Researcher: The target is a thioredoxin family protein from Fulvivirga: MSKFQELINGNKPVLVDFFSSIAGSGRSRDPLLNELKTEMGEKARIVRVNVDNNKHAAFTYGVNGVPTFILFKSGQVQWKHFGKTAKDEVSAILNQFV

The starting binder is a nanobody: QVQLVESGGGSVQAGGSLRLSCAASGVTGPIYRMGWFRQAPGKQREFVAAIRVSDGATYYADSVKGRFTITRDNAKNTMYLQMDSLKPEDTAVYYCNAEIYVRKGEVRVYWGQGTQVTVSS

The two are predicted to dock like this:
């Protein structure tokens, strides 16, 4: 089982922030993700994946550009958001899967 | 309500072929991507193939590349998986999915109930 597969197959919903160091500031979403981590606590896992080093996952899950959020539950894609989004929109979808 | 229905599964001998279909109904927005996943007993669901609707670009897992072909009928919201040179390792329940826009930049994912493929040596 790959490291990515281990990540998404846990017992919690997993929000993956796909970013790129080459395509600009890869940490521009850190404040949003920190707020989400504080709000969700142990109910969800929130992680960042650099597409430059994870092209197989990016292709497998249809990441065509960055930033992209993908929400997984039990290893299955449930939701995607391309481009900028507000914390409250991400919180709302995460809470549907906790 | 969006529904995805797989069909075409069955039992074949190793080296044989099957063609799976996935029909989408109740679709209320543009489809971004459709795909096939599979799950063997005691294993995690794994990616098989996908097709992006806008340009027809296809993606394949390494384990099936060259043996499986994904296609789509634009007029019917139906996707197909042609599976050739089947091996016992391809035995699994095959699930289709569709990624459907609910608004700009936002996609919800719908899954079918699965169809069994069994490949005997």
């Amino acid at each position: 089982m790959s490291k990515f597969q281990e990540l998404i197959n846990g017992n919690k919903p997993v929000l993956v922030d796909f970013f790129s160091s080459i395509a600009g500031s890869g940490r521009s979403r850190d404040p949003l993700l920190n707020e989400l981590k504080t709000e969700m606590g142990e109910k969800a896992r929130i992680v960042r994946v650099n597409v430059d080093n994870n092209k197989h996952a990016a292709f497998t899950y249809g990441v065509n550009g960055v930033p992209t959020f993908i929400l997984f539950k039990s290893g299955q894609v449930q939701w995607k958001h391309f481009g900028k989004t507000a914390k409250d929109e991400v919180s709302a979808i995460l809470n549907q899967f906790v | 309500q969006v529904q995805l229905v797989e069909s075409g599964g069955g039992s074949v001998q190793a080296g044989g072929s099957l063609r799976l279909s996935c029909a989408a109904s109740g679709v209320t927005g543009p489809i971004y991507r459709m795909g096939w996943f599979r799950q063997a007993p005691g294993k995690q669901r794994e990616f098989v193939a996908a097709i992006r609707v806008s340009d027809g670009a296809t993606y394949y897992a390494d384990s099936v590349k060259g043996r499986f072909t994904i296609t789509r009928d634009n007029a019917k919201n139906t996707m197909y998986l042609q599976m050739d040179s089947l091996k016992p390792e391809d035995t699994a329940v095959y699930y289709c999915n569709a990624e459907i826009y609910v608004r700009k930049g936002e996609v919800r994912v719908y899954w079918g109930q699965g169809t069994q493929v069994t490949v005997s040596s």

Where do they meet?

Modeller: The site combines a target strand, Q76 to F82, with a patch from F59 to N64 and nearby helix residues. The binder's CDR3 pairs with that strand through backbone hydrogen bonds, CDR1 and CDR2 reach the patch, and framework residues touch both. Numbering is sequential along each chain, not by an antibody scheme. Every structure and binding effect here is computed rather than measured.

Researcher: The first trial is Y101→F in the binder's CDR3. What happens?

Modeller: Predicted binding is unchanged. Either ring rests against target F82, so the tyrosine hydroxyl appears to add little. The starting design remains the current lead.

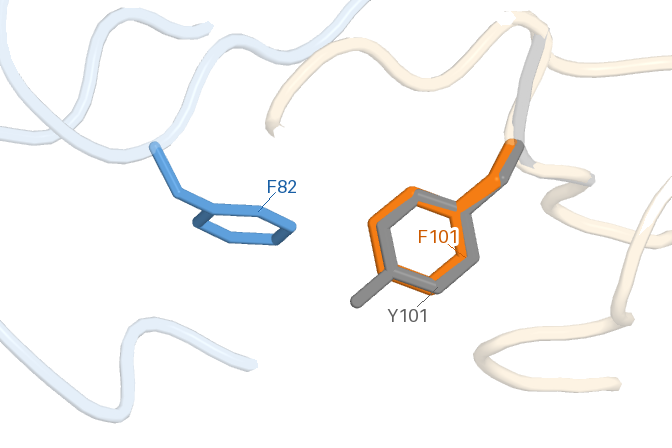
Binder change Y101→F beside target F82, with the old side chain gray, the new one orange and the target blue. Only one of the repeated predictions is pictured each time, with dashes for its possible hydrogen bonds; the text goes by what most predictions agree on, which may be fewer bonds.

Researcher: What about R33→H in CDR1?

Modeller: Predicted affinity falls sharply. Arginine hydrogen-bonds to the backbone of target T60 and Y61 and lies against Y61, whereas histidine holds no lasting contact. The shorter side chain probably cannot reach that backbone, and R33 stays.

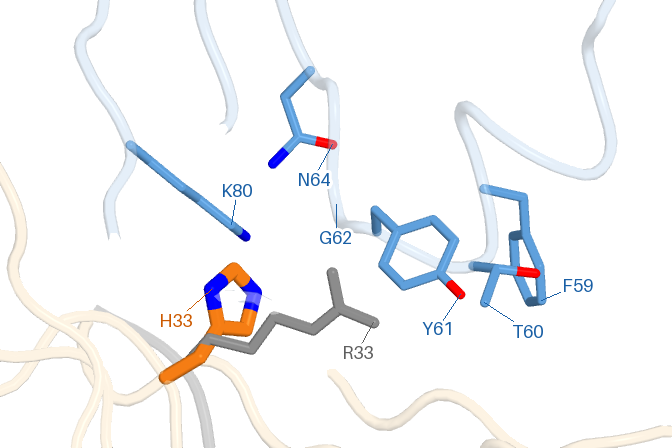
Binder change R33→H with target T60, Y61, G62 and K80.

Researcher: And G105→Q together with V107→Y, both in CDR3?

Modeller: The pair is predicted to be deleterious. Position 105 keeps its backbone pairing with target F82, as does 107 with K80, and the glutamine adds packing on F82. However, binder Y32 loses its contacts with target G62 and F82, and R33 stops packing against target Y61. The bulky tyrosine may displace CDR1, but this trial cannot separate the changes. Neither is kept.

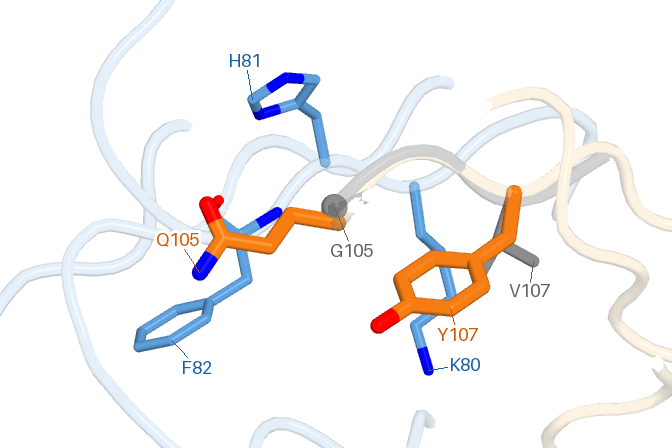
Binder changes G105→Q and V107→Y with target K80, H81 and F82.

Researcher: How does R33→Q fare?

Modeller: Predicted binding is reduced, so it is set aside. Glutamine only grazes target G62 and K80, without arginine's hydrogen bonds to T60 and Y61, and binder R108 comes away from target W79. Removing a positive charge near target K80 apparently does not make up for those losses.

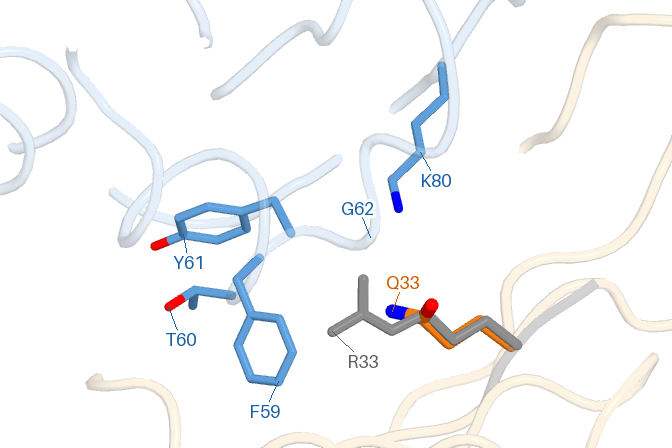
Binder change R33→Q with target T60, Y61, G62 and K80.

Researcher: Next is Y59→Q in CDR2 with E106→I in CDR3.

Modeller: Together they are predicted to be neutral. Q59 still sits against target F59 and adds a hydrogen bond to its backbone. I106 gives up glutamate's hydrogen bond to target W79 but touches W79, H81 and E89. Binder V102 now meets W79, and R103 forms a salt bridge with E89. Meanwhile, CDR1 loses contacts with target Y61 and G62, so gains and losses may cancel. The current lead stands.

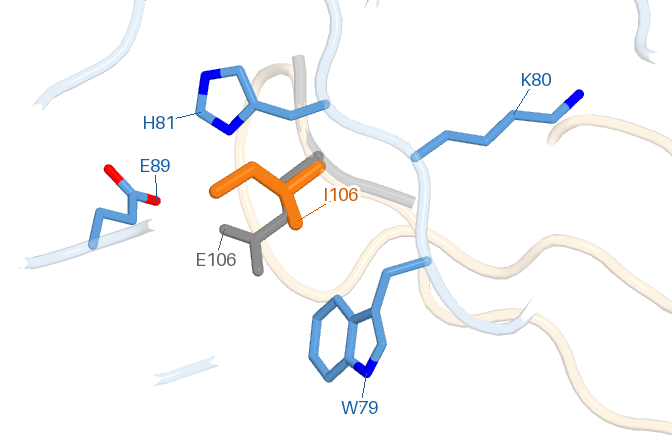
Binder change E106→I with target W79, H81 and E89.

Researcher: What does G105→R do on its own?

Modeller: Predicted affinity rises. Glycine offers only backbone pairing with target F82. Arginine preserves that, adds further hydrogen bonding to the F82 backbone and leans against the residue, which plausibly secures this end of the paired strands. R105 becomes part of the current lead.

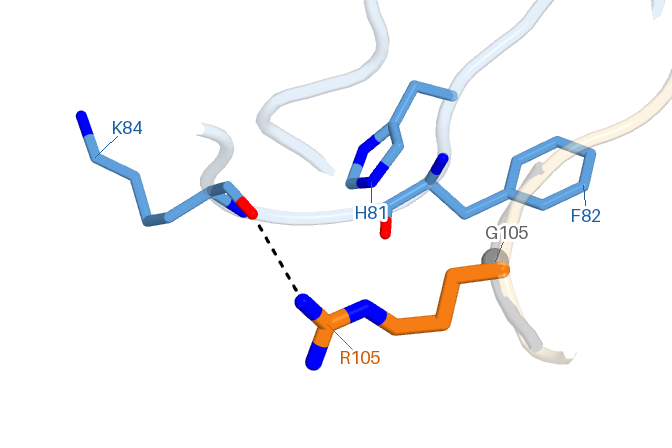
Binder change G105→R with target H81, F82 and K84.

Researcher: Then Y101→V with V109→Q, both in CDR3?

Modeller: Predicted binding is greatly reduced, and both are dropped. In the current lead, Y101 touches target F82, while V109 nestles against V77 and Q78 and pairs with the Q78 backbone. The variant cannot be placed reliably on the target, so there are no new contacts to interpret. Losing nonpolar packing at both ends of the strand is a possible cause, though either change could dominate.

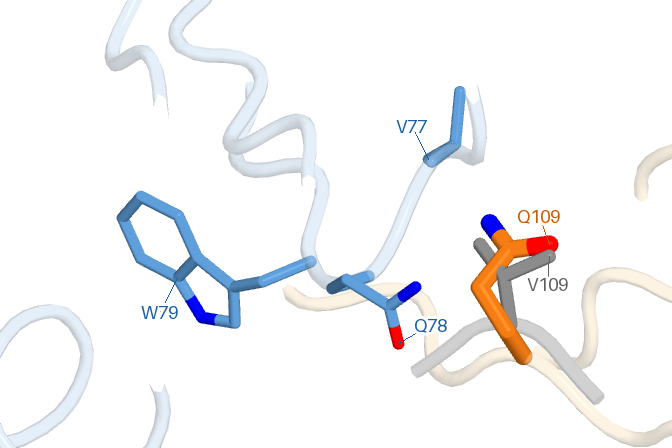
Binder change V109→Q with target V77, Q78 and W79.

Researcher: What follows from Y59→I in the binder?

Modeller: Predicted affinity holds level. Isoleucine contacts target F59 as tyrosine does, suggesting that this contact does not need an aromatic ring. The current lead keeps Y59.

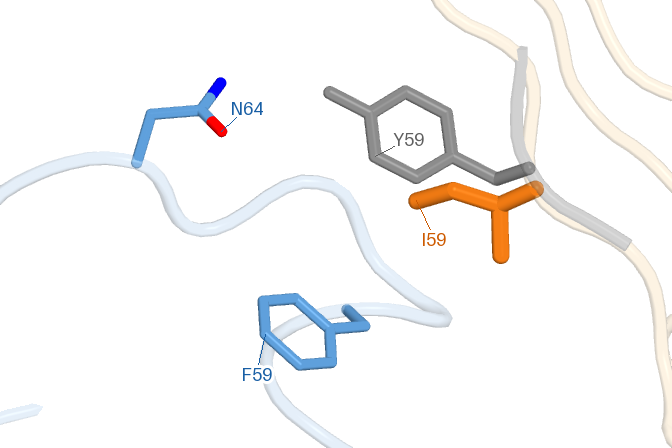
Binder change Y59→I with target F59 and N64.

Researcher: How about R33→F combined with E106→D?

Modeller: That combination is predicted to be strongly deleterious and is not kept. Phenylalanine's side chain cannot hydrogen-bond to the backbone of target T60 and Y61, and merely brushes N64. Aspartate hydrogen-bonds to target H81 in place of W79, but still puts a negative charge near E89. Binder R52 also loses target N64 and Y101 loses F82, although Q44 gains a hydrogen bond to target N9. The earlier replacements of R33 make it the likelier culprit, without clearing D106.

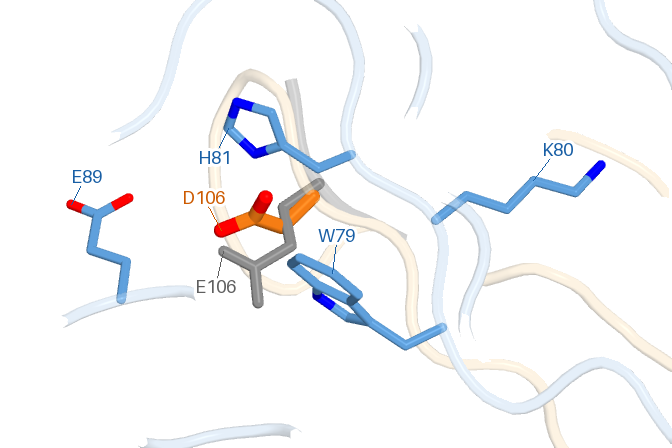
Binder change E106→D with target W79, H81 and E89.

Researcher: And the binder's Y59→F?

Modeller: Predicted binding is unchanged, as is the current lead. The ring stays against target F59 without its hydroxyl. Binder R33 loses its packing against target Y61, at no evident cost.

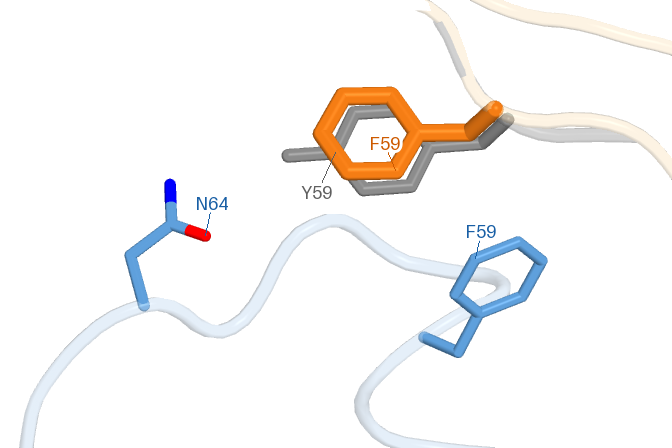
Binder change Y59→F with target F59 and N64.

Researcher: What is the effect of E106→A?

Modeller: Predicted binding is improved, and A106 joins the current lead. Alanine still touches target W79, though glutamate's hydrogen bond to it goes. The negative charge beside target E89 also disappears, and binder R103 forms a salt bridge with E89. That relief seems to outweigh lost contacts between binder Y32, R33 and Q44 and target N64, Y61 and N9, respectively. The same bridge appears with I106 in the neutral pair, so it does not guarantee a gain.

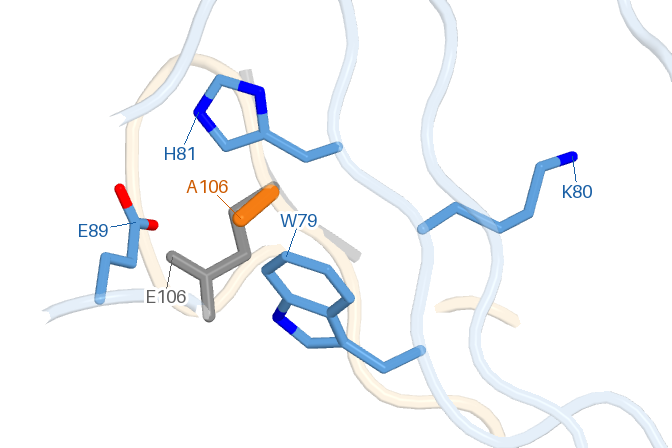
Binder change E106→A with target W79, H81 and E89.

Researcher: Turning to CDR1, what about Y32→L?

Modeller: Predicted affinity falls steeply. Tyrosine lies against target F82, while leucine finds no stable partner. Hydrophobic character alone seems insufficient here, and Y32 stays.

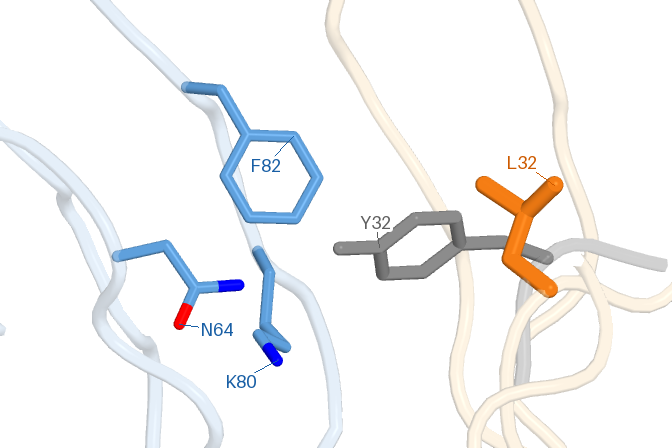
Binder change Y32→L with target N64, K80 and F82.

Researcher: And Y32→I?

Modeller: It is predicted to be strongly deleterious too, and is discarded. Isoleucine does retain contact with target F82, although binder framework residue F47 separates from target F59. The contacts do not fully explain so large a loss. A flat ring may fit this space better than a branched chain.

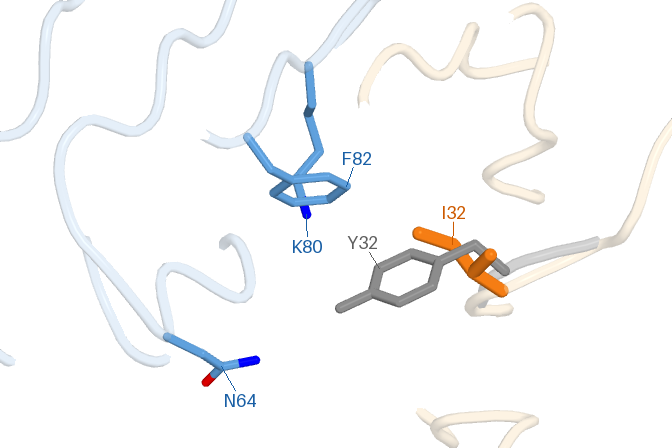
Binder change Y32→I with target N64, K80 and F82.

Researcher: What does R108→M do in CDR3?

Modeller: The change is predicted to be neutral. Methionine covers target W79 and I93 as arginine does, but lacks its hydrogen bond to Q96. Elsewhere, binder R33, Q44 and Y101 regain contacts with target Y61, N9 and F82, respectively. A long side chain may matter more than charge here. The current lead retains R108.

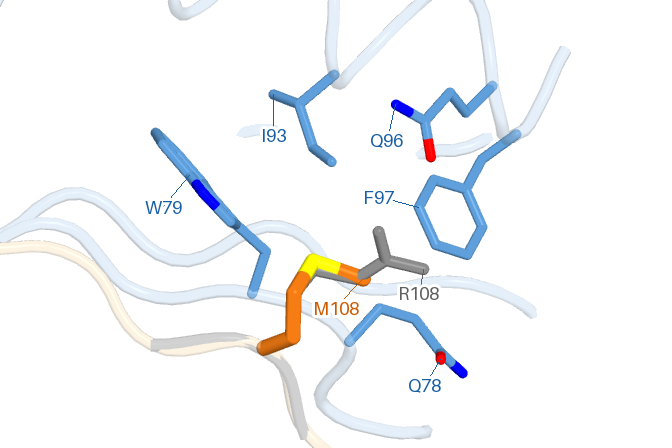
Binder change R108→M with target W79, I93 and Q96.

Researcher: How does the binder respond to Y59→R?

Modeller: Predicted affinity stays about the same, so the change is not carried forward. Arginine keeps the packing against target F59 and adds hydrogen bonds to its backbone and to N64, while binder R33 regains its bond to target Y61. The new polar contacts may only repay the cost of shedding water and ordering a flexible side chain.

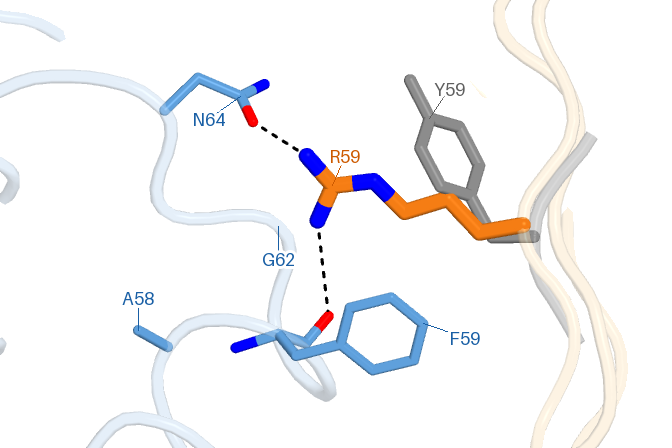
Binder change Y59→R with target F59, G62 and N64.

Researcher: What about Y32→H together with A106→T?

Modeller: The pair is predicted to be beneficial, and both enter the current lead. Histidine takes over tyrosine's contact with target F82, consistent with a preference for a flat ring. Threonine touches target W79 as alanine does and adds a hydrogen bond to H81, without bringing a negative charge back near E89. The backbone of binder R105 also bonds to H81, and R33 bonds to the backbone of target Y61. Neither change appears alone, so the credit belongs to the pair.

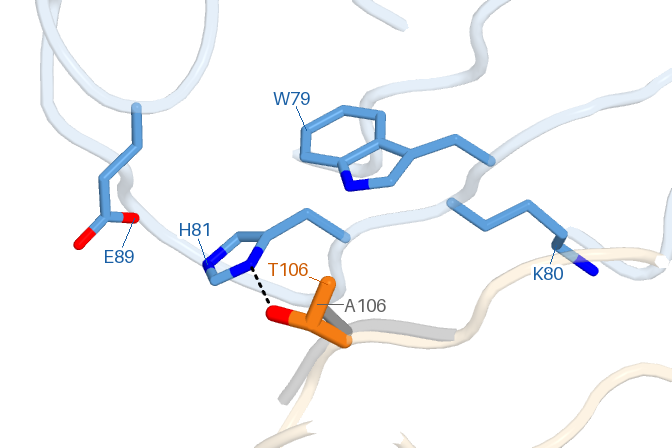
Binder change A106→T with target W79, H81 and E89.

Researcher: And R52→K with Y59→R, both in CDR2?

Modeller: Predicted binding is unchanged. By now R52 only skims target N64, so little seems lost when lysine makes no persistent contact. R59 again adds hydrogen bonds to target N64 and the F59 backbone, while binder F47 loses its contact with F59. Neither change is kept.

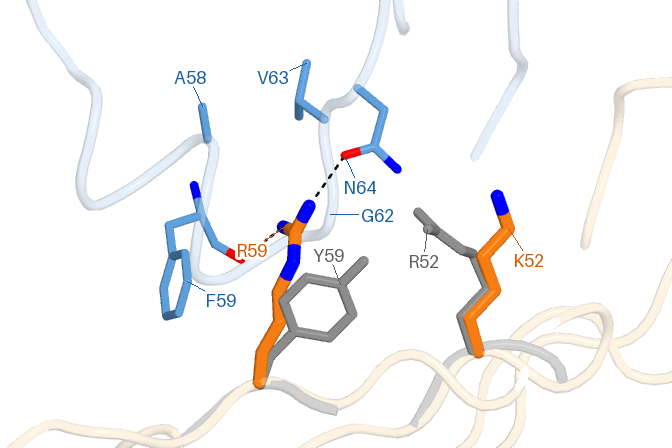
Binder changes R52→K and Y59→R with target F59, G62 and N64.

Researcher: What happens with R105→N in CDR3?

Modeller: It is predicted to be neutral, and R105 stays. Asparagine keeps the same backbone hydrogen bonds to target H81 and F82 and still rests against F82. This suggests that arginine's value lies in those contacts rather than its positive charge.

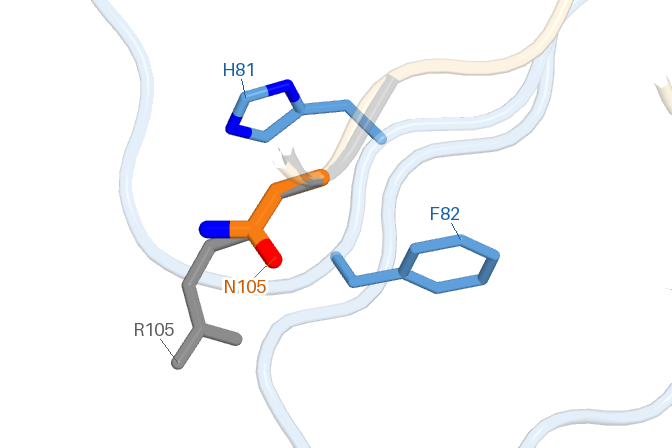
Binder change R105→N with target H81 and F82.

Researcher: Which design is best overall?

Modeller: The one carrying Y32→H, G105→R and E106→T, the last reached by way of alanine. Its predicted binding is greatly improved over the start, and its interface is modelled with confidence. Its sequence is: QVQLVESGGGSVQAGGSLRLSCAASGVTGPIHRMGWFRQAPGKQREFVAAIRVSDGATYYADSVKGRFTITRDNAKNTMYLQMDSLKPEDTAVYYCNAEIYVRKRTVRVYWGQGTQVTVSS

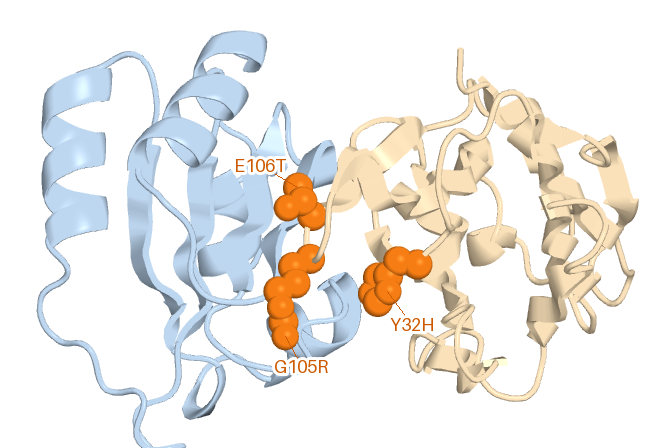
The final complex, with the target pale blue, the binder pale orange and the side chains that differ from the start as orange spheres.

Researcher: So what does this target want from a binder?

Modeller: The predictions favor a CDR3 that pairs with the target strand, with binder positions 105, 107 and 109 opposite target F82, K80 and Q78. Binder E99 adds a salt bridge to K80. From the framework, R45 and W111 meet target Q76, while F37 and F47 cover target F59 to Y61.

Among binder side chains, they favor arginine at 33 to reach the backbone of target T60 and Y61, and a flat ring such as tyrosine or histidine at 32 against target F82. Position 105 benefits from a side chain that also touches F82, with arginine and asparagine comparable. At 106 they favor a small, uncharged residue such as alanine or threonine. Position 59 tolerates varied chemistry, 101 accepts tyrosine or phenylalanine, and 108 accepts arginine or methionine.

The predictions argue against replacing R33, putting branched aliphatic residues at 32, or leaving an acid at 106 beside target E89. Keeping the ring at 101 and the valines at 107 and 109 also looks prudent, though that evidence comes only from paired changes.